The starting design is a 67-residue minibinder whose three helices and connecting loops lie against a DUF1617 family protein from Actinomycetes. The target sequence may cover just one domain of that protein.

Target: MAIAIENRYLPPLIPFLENMPLAGAQSRARSKLLGMVTLAFQGLALAERELVTEYATCDENGQPIIGEDSTFTLQNPESADAYVAAREELMSERTILTGDTYEGHYLALQTLLTEYAEPLTGDDASVYDHLCDAIDQAVSEKP

Starting design: GEEKYPYDLKSYEILKDRNERIMAYAAGELTEEEFDDFDPEEVEKLLPNAEKFVKMVDELKENRDKQ

Predicted complex (target, then binder):
């Protein structure tokens, strides 16, 4: 039984989970999930850095040059389609969240999300929907 | 002109702050009560990548400043 999250959702999940106004056991369940997401995002960020470094204009130390607008240019413009495809593949991959947990924790997370009553807008709604689907699927795949 | 591609450092800066708190807790600089937004039992799993991640963000920001 495992929670699988599309990589593109890992970054917005961090502030979403951090800002949930929870107490007691719900707050502890959120904290375990937040740790699992943090581990996954650490890995994604390192993989994304490697991908960008492969394609981007880099400095003399081999590190990508990032503009003040948080953009970079490609070392070889002819690689544009390859970079775009590789980045889409990375962001569309699902990462299995890992941590010491058991069926009871997954059910607690499912209940937490079902009972979550705060207003959801825009990106938060998409993040919430994706997380709910992933947890529901993990619970349905019981050992 | 030359085509530009986004590299969203804002999300990385948010995660950097979180990872720095993880590292501070692991170093004994924060108590469990001061750091109640984490499960302390997960810190050991997070710490190796936290150090790498913070270094990576600092290097990316340093390269931005060279522009």

The binder's N-terminal loop runs alongside target S70 to L74, pairing with that stretch through backbone hydrogen bonds. Helices 1 and 2 meet the helical surface bearing target K32, T38, F41 and Q42, while helix 3 continues past target R49 to the loop around target P64 and I66. All structures here are predicted, and every outcome comes from comparing how the modelled interfaces score, with nothing measured. Each variant is made from the working design, meaning the best one so far. Residues belong to the binder unless marked as the target's.

The replacement E42->A removes a helix 2 glutamate that only grazes target K32, G99 and D100. Computed binding goes up, and this becomes the working design. A42 sits against target G35, and neighboring E41 gains a hydrogen bond to the backbone of target D100. A methyl group probably suits the surface over a glycine better than a long, charged side chain does.

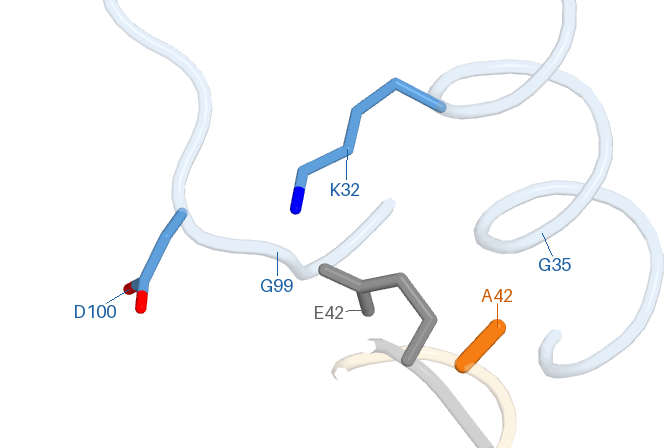
E42->A near target K32, G35, G99 and D100, with the old side chain in gray, the new one in orange and target residues in blue. Throughout, dashed lines are the polar contacts of just the one model drawn; only those that persist from model to model count as bonds in the text.

E2->L alters an N-terminal residue resting on target T73, while E59->D shortens the helix 3 salt bridge partner of target R49. The variant scores about level with the working design and is not kept. L2 still meets target T73, but D59 has no stable contact, which suggests that the salt bridge contributes little.

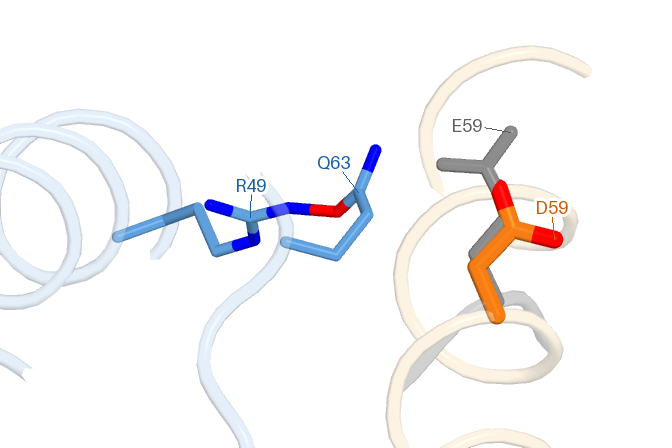
E59->D, shown with target R49 and Q63.

D8->L changes the loop residue just before helix 1, an aspartate in marginal contact with target P11. This variant is predicted to bind far more weakly. L8 contacts target E48, but the binder shifts, and helix 1 loses hydrogen bonds to target A45 and T38. Aspartates often stabilize the start of a helix, so D8 may help position this one.

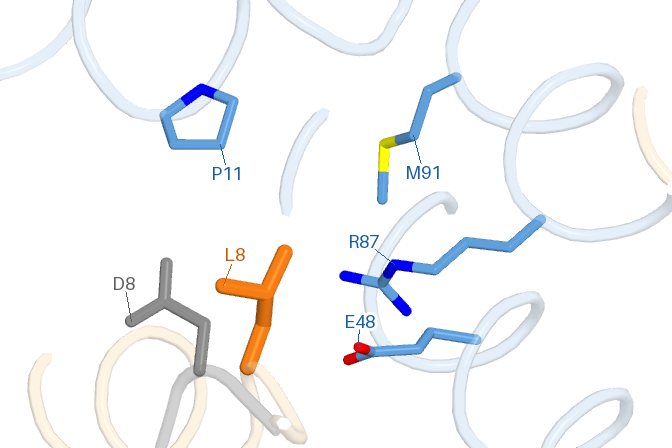
D8->L, with target P11, E48, R87 and M91.

In the N-terminal loop, E3->Q takes the charge off a residue that brushes target F72 and T73. Computed binding is essentially unchanged, and E3 stays. The glutamine is just as peripheral, so the charge seems unimportant here.

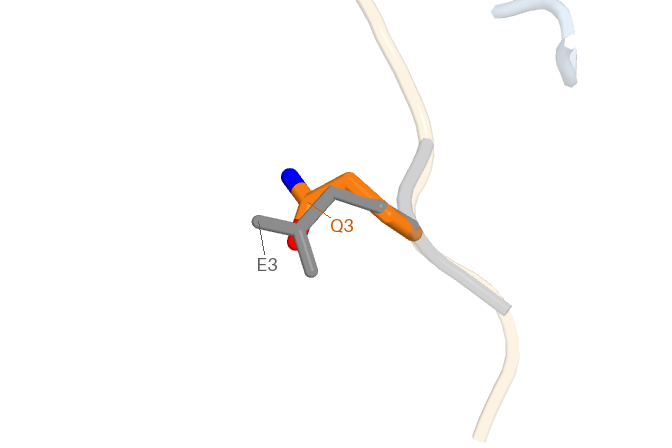
E3->Q, with no target residue near enough to be drawn.

Y5->I replaces a loop tyrosine that lies against target F72, L74 and Y83 and pairs with the backbone of target F72. The result scores below the working design. Isoleucine preserves the backbone bond but no longer reaches target L74. The shorter, branched side chain probably covers this hydrophobic patch less well than a ring.

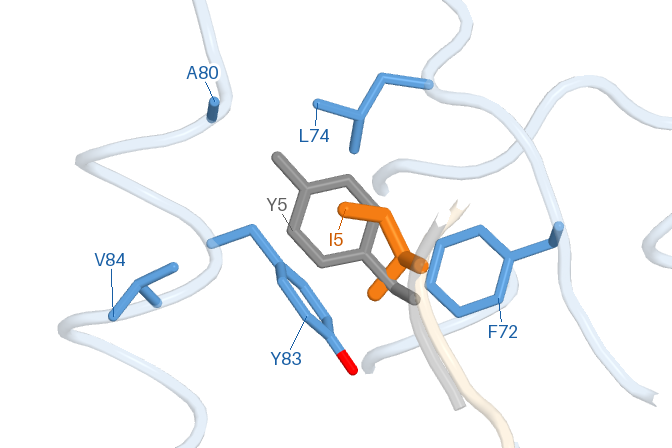
Y5->I among target F72, L74, A80, Y83 and V84.

D8->A and L15->A trim both the aspartate near target P11 and a helix 1 leucine touching target F41 and Q42. Computed binding goes down. A8 has no lasting contact, and A15 retains only target F41. Either lost hydrophobic coverage or a less stable start to helix 1 could be responsible.

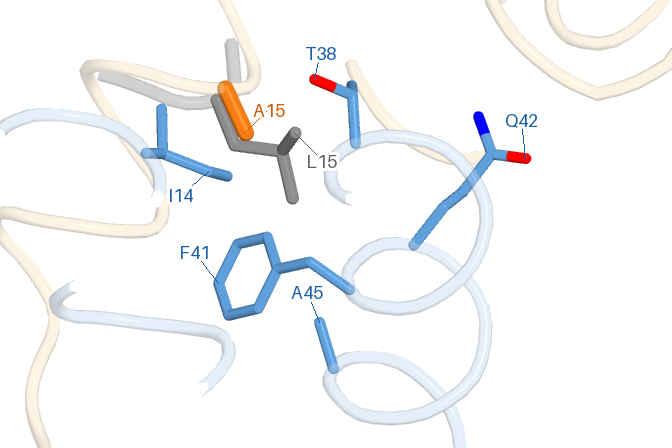
L15->A, with target I14, T38, F41, Q42 and A45.

D8->W puts a large aromatic side chain in place of the same aspartate, at the edge of target P11. The variant scores far below the working design. The binder cannot be placed reliably, so there are no new contacts to interpret. Alongside the leucine and alanine variants, this suggests that D8 has a structural role that its sparse contacts do not reveal.

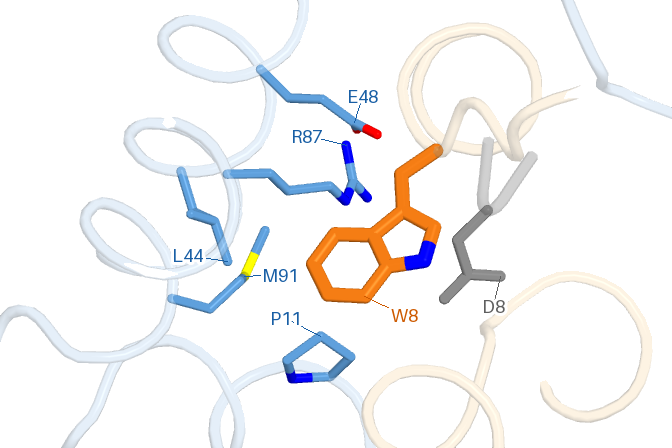
D8->W, with target P11, L44, E48, R87 and M91.

E2->D shortens the residue on target T73, and F38->N replaces a loop phenylalanine that skims target S31. Predicted binding holds about steady, and neither is carried forward. D2 now hardly reaches target T73, and N38 makes only glancing contact with target R28 and S31. Both positions appear to be on the fringe of the interface.

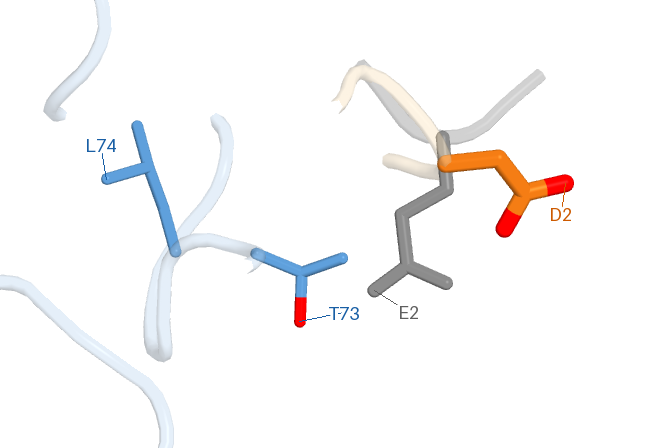
E2->D beside target T73 and L74.

Another variant combines F38->Y, near target S31, with E59->R and R64->I in helix 3. There, E59 pairs with target R49, and R64 lies along target I66, G67 and E68. The combination is predicted to bind more weakly. Y38 remains peripheral, R59 loses the salt bridge, and I64 gives up target G67. Since losing that bridge was tolerated earlier, likelier causes are a positive charge near target R49 or reduced coverage of the target loop.

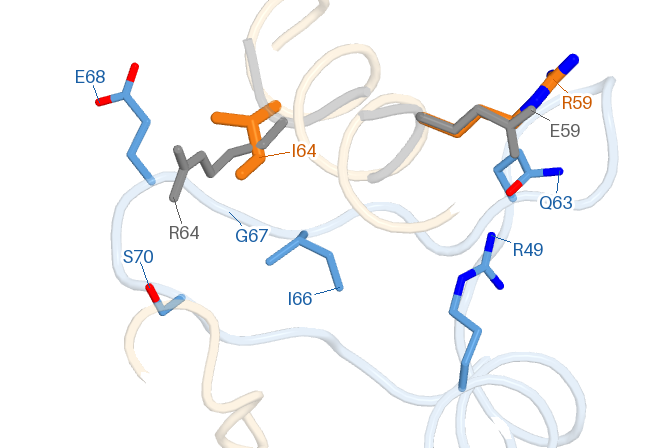
R64->I and E59->R, with target R49, Q63, I66, G67, E68 and S70.

Y7->L replaces a loop tyrosine touching target E48, V52, I66 and F72, while L46->I reshapes a helix 2 residue on target T38, L39 and Q42. Computed binding goes up, and both join A42 in the working design. L7 keeps target I66 and F72 and the backbone bond to target S70. I46 holds target T38 and L39 and makes a backbone hydrogen bond to target Q42. K52 and M56 also gain contact with target L46, so helix 3 may seat better, though neither replacement can be credited alone.

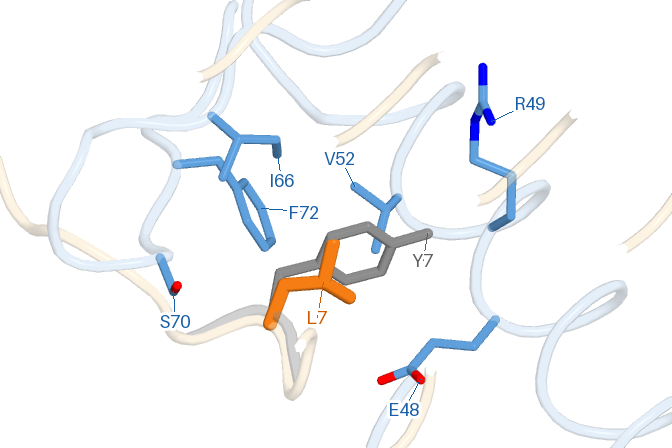
Y7->L, with target E48, R49, V52, I66, S70 and F72.

E2->Q, R18->H and I46->W are tested together. E2 rests on target T73, and I46 on target T38 and L39. R18, in helix 1, forms a salt bridge with target E18, hydrogen-bonds to target T38 and touches target I14 and L34. Computed binding drops sharply. Q2 loses its contact, H18 makes only a hydrogen bond to target E18, and W46 leans on target G35 and L39. Histidine probably lacks the necessary reach, and tryptophan may crowd out A42, which loses target G35.

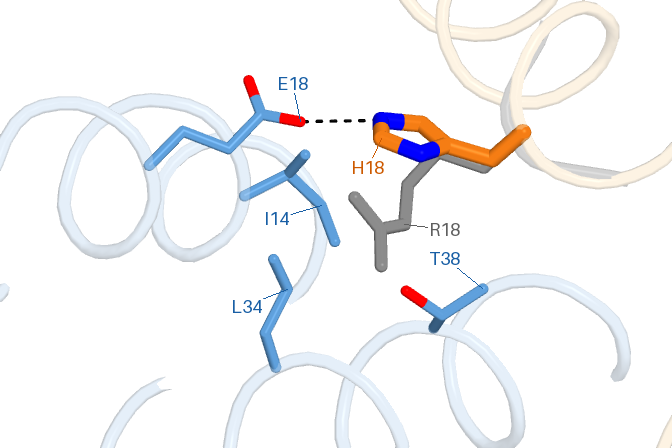
R18->H facing target I14, E18, L34 and T38.

Y5->Q, D39->R and L60->F change, respectively, the tyrosine on the target F72 patch, a loop aspartate paired with target K32, and a helix 3 leucine on target R49, P64 and I66. The variant is predicted to bind much more weakly. Q5 and F60 keep their predecessors' partners, but R39 loses the salt bridge and approaches target R28. Charge repulsion is a plausible cause, as is placing polar glutamine on a hydrophobic patch.

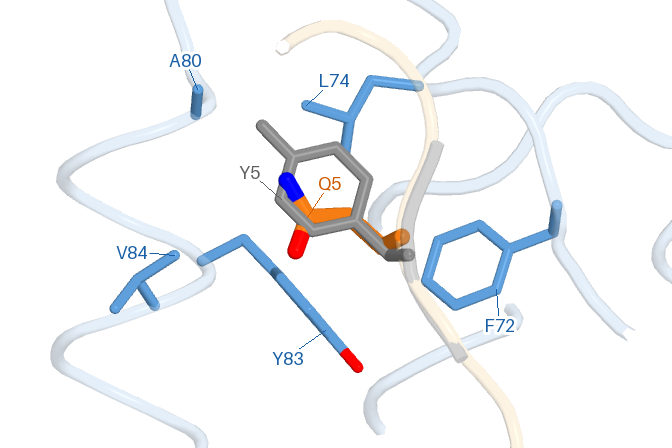
Y5->Q among target F72, L74, A80, Y83 and V84.

R18->K swaps the arginine spanning target I14, E18, L34 and T38, and K52->A removes a helix 3 lysine lying on target L46. This pair scores below the working design. K18 retains the salt bridge and target I14 but loses target L34 and T38, while A52 falls out of contact. Charge alone may be insufficient at position 18, although the loss at 52 could also matter.

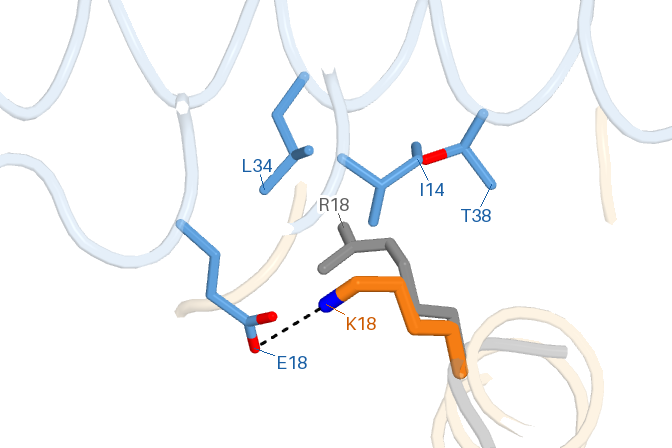
R18->K facing target I14, E18, L34 and T38.

K4->L replaces a loop lysine that forms a salt bridge with target D69 and touches target T71. Computed binding hardly moves, so K4 remains. Leucine keeps the contact with target T71, and the lost bridge is probably worth little, as is common for charge pairs exposed to water.

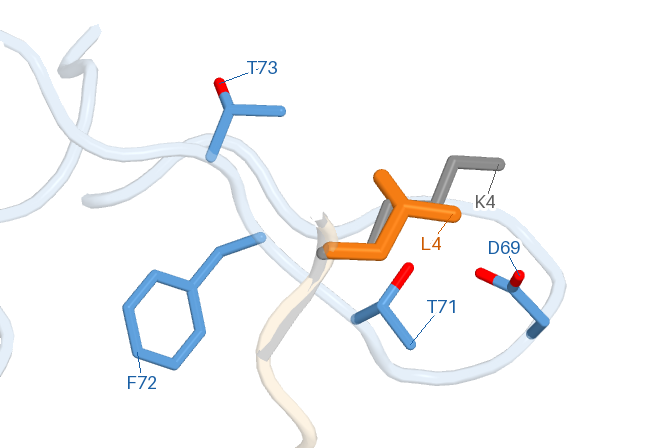
K4->L, with target D69, T71, F72 and T73.

E59->M makes the partner of target R49 nonpolar. The variant is predicted to bind about as tightly as the working design and is not adopted. M59 rests on target Q63 instead. As with aspartate at this position, the salt bridge looks dispensable.

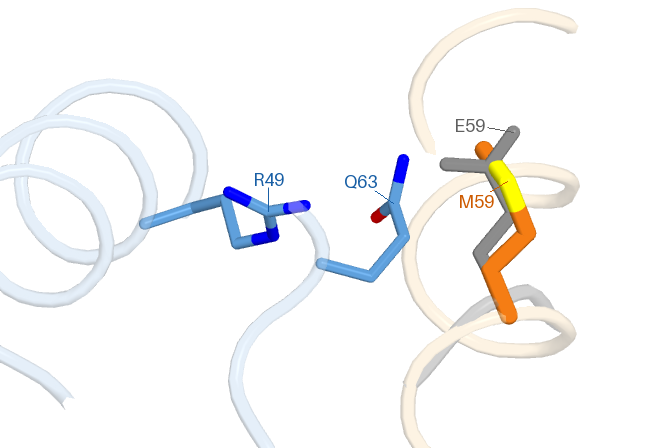
E59->M, shown with target R49 and Q63.

L7->W enlarges the residue on target I66 and F72. It comes with I14->D, at a helix 1 position that grazes target I14 and E18, and F53->Y, at a helix 3 position on target Q42 and A45. Computed binding goes down. W7 adds target E48, R49, V52 and P64, D14 makes no stable contact, and Y53 keeps the same partners. The extra contacts do not explain the decline, which might reflect bulk at position 7 or an acid near target E18.

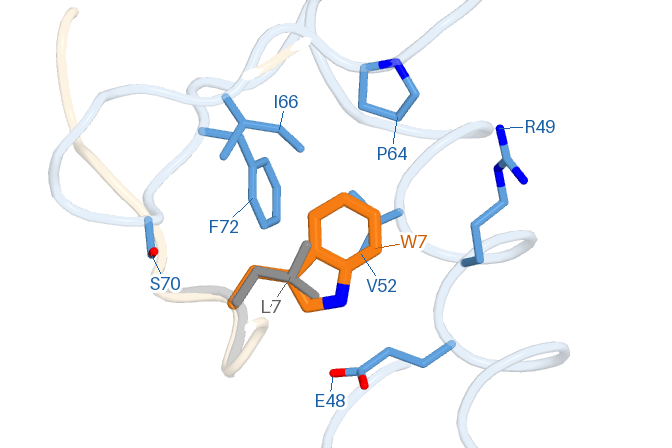
L7->W, with target E48, R49, V52, P64, I66, S70 and F72.

F53->A, M56->Q and N63->Y all fall in helix 3. F53 covers target Q42 and A45, and M56 covers target A45, L46 and R49. N63 hydrogen-bonds to target D59 and to the backbone of target Q63 and P64. Weaker binding is predicted. A53 scarcely reaches the target, Q56 has only a backbone hydrogen bond with target R49, and Y63 touches target D59 and Q63 without hydrogen bonding. Lost nonpolar packing and lost polar anchoring may both contribute.

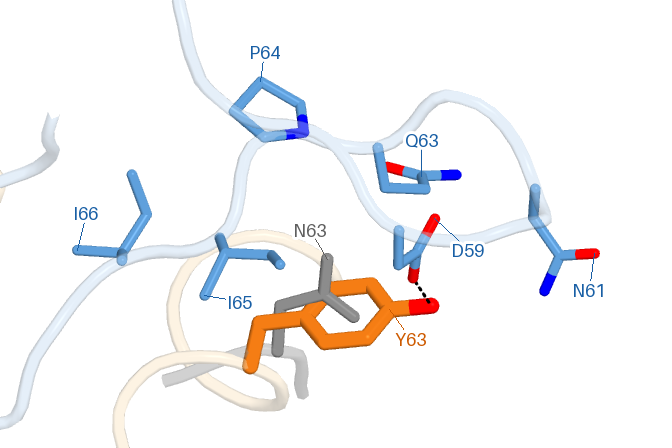
N63->Y beside target D59, N61, Q63, P64, I65 and I66.

L7->Y restores tyrosine over target I66 and F72, S11->P changes a helix 1 serine on target F41, and N63->L removes the amide bonded to the target D59 loop. The variant scores below the working design. Y7 regains target E48 and V52, P11 adds contact with target P11, and L63 touches only target Q63. The missing hydrogen bonds are a likely cost, but the larger ring and the proline cannot be ruled out.

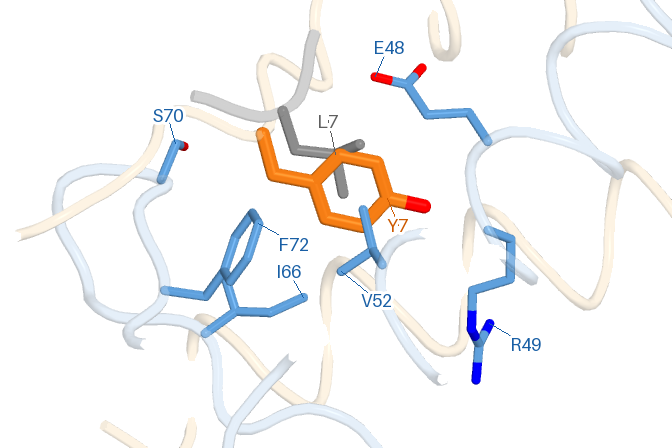
L7->Y, with target E48, R49, V52, I66, S70 and F72.

N19->I replaces a helix 1 asparagine hydrogen-bonded to target Q42. With it come F38->V, at a loop position now without a stable contact, and N63->Q, which lengthens the amide bonded to the target D59 loop. The variant is predicted to bind more tightly, and all three are kept. I19 lies against target Q42, V38 brushes target S31, and Q63 retains the hydrogen bond to target D59 while resting on target Q63, P64 and I66. Added packing with that polar anchor intact may explain the gain, though the individual contributions are unresolved.

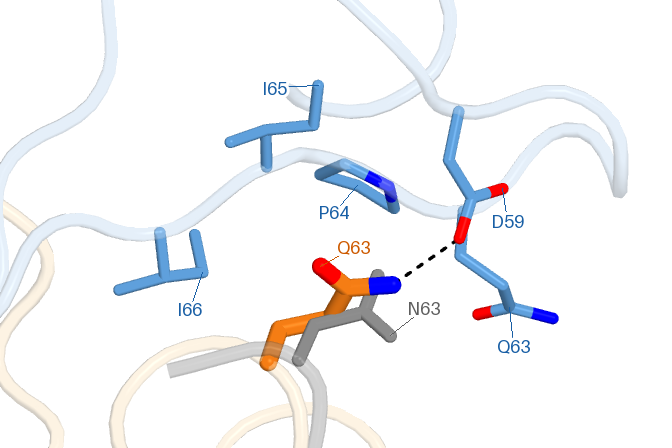
N63->Q beside target D59, Q63, P64, I65 and I66.

The best design overall carries Y7->L, N19->I, F38->V, E42->A, L46->I and N63->Q. It scores far above the starting design, and its interface is predicted with confidence.

Final design: GEEKYPLDLKSYEILKDRIERIMAYAAGELTEEEFDDVDPEAVEKILPNAEKFVKMVDELKEQRDKQ

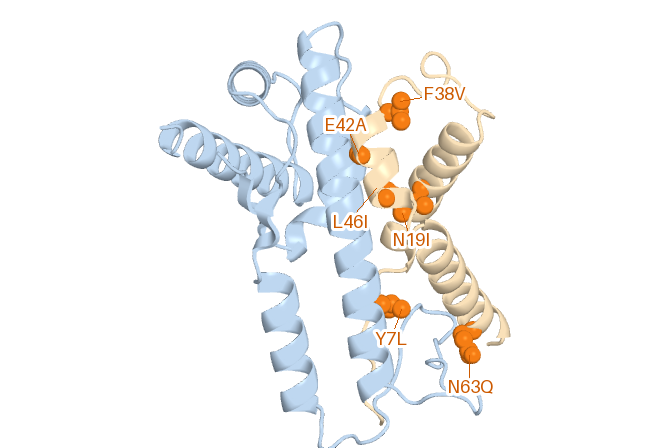
The final complex, with the target in pale blue, the binder in pale orange and side chains that differ from the start as orange spheres.

Against this target, the predictions favor an N-terminal loop that pairs with the backbone of target S70 and F72, with tyrosine at position 5 on the hydrophobic patch and aspartate at 8 leading into helix 1. They also favor a small residue at 42, opposite target G35. These side-chain preferences have the clearest support, because single replacements test them.

Combined replacements point, less certainly, to medium-sized aliphatic residues at 7, 19 and 46, arginine at 18 reaching target E18 and T38, and an acid at 39 beside target K32. In helix 3, they favor hydrophobic residues at 53 and 56 over target A45 and L46, and an amide at 63 that can hydrogen-bond to target D59. Positions 2, 3 and 4 tolerate the changes tried in the variants that score level, and the salt bridges to target D69 and R49 appear optional. The predictions argue most strongly against large hydrophobic residues at 8, and more tentatively against bulky rings at 7 or 46 and positive charge facing target R28, K32 or R49.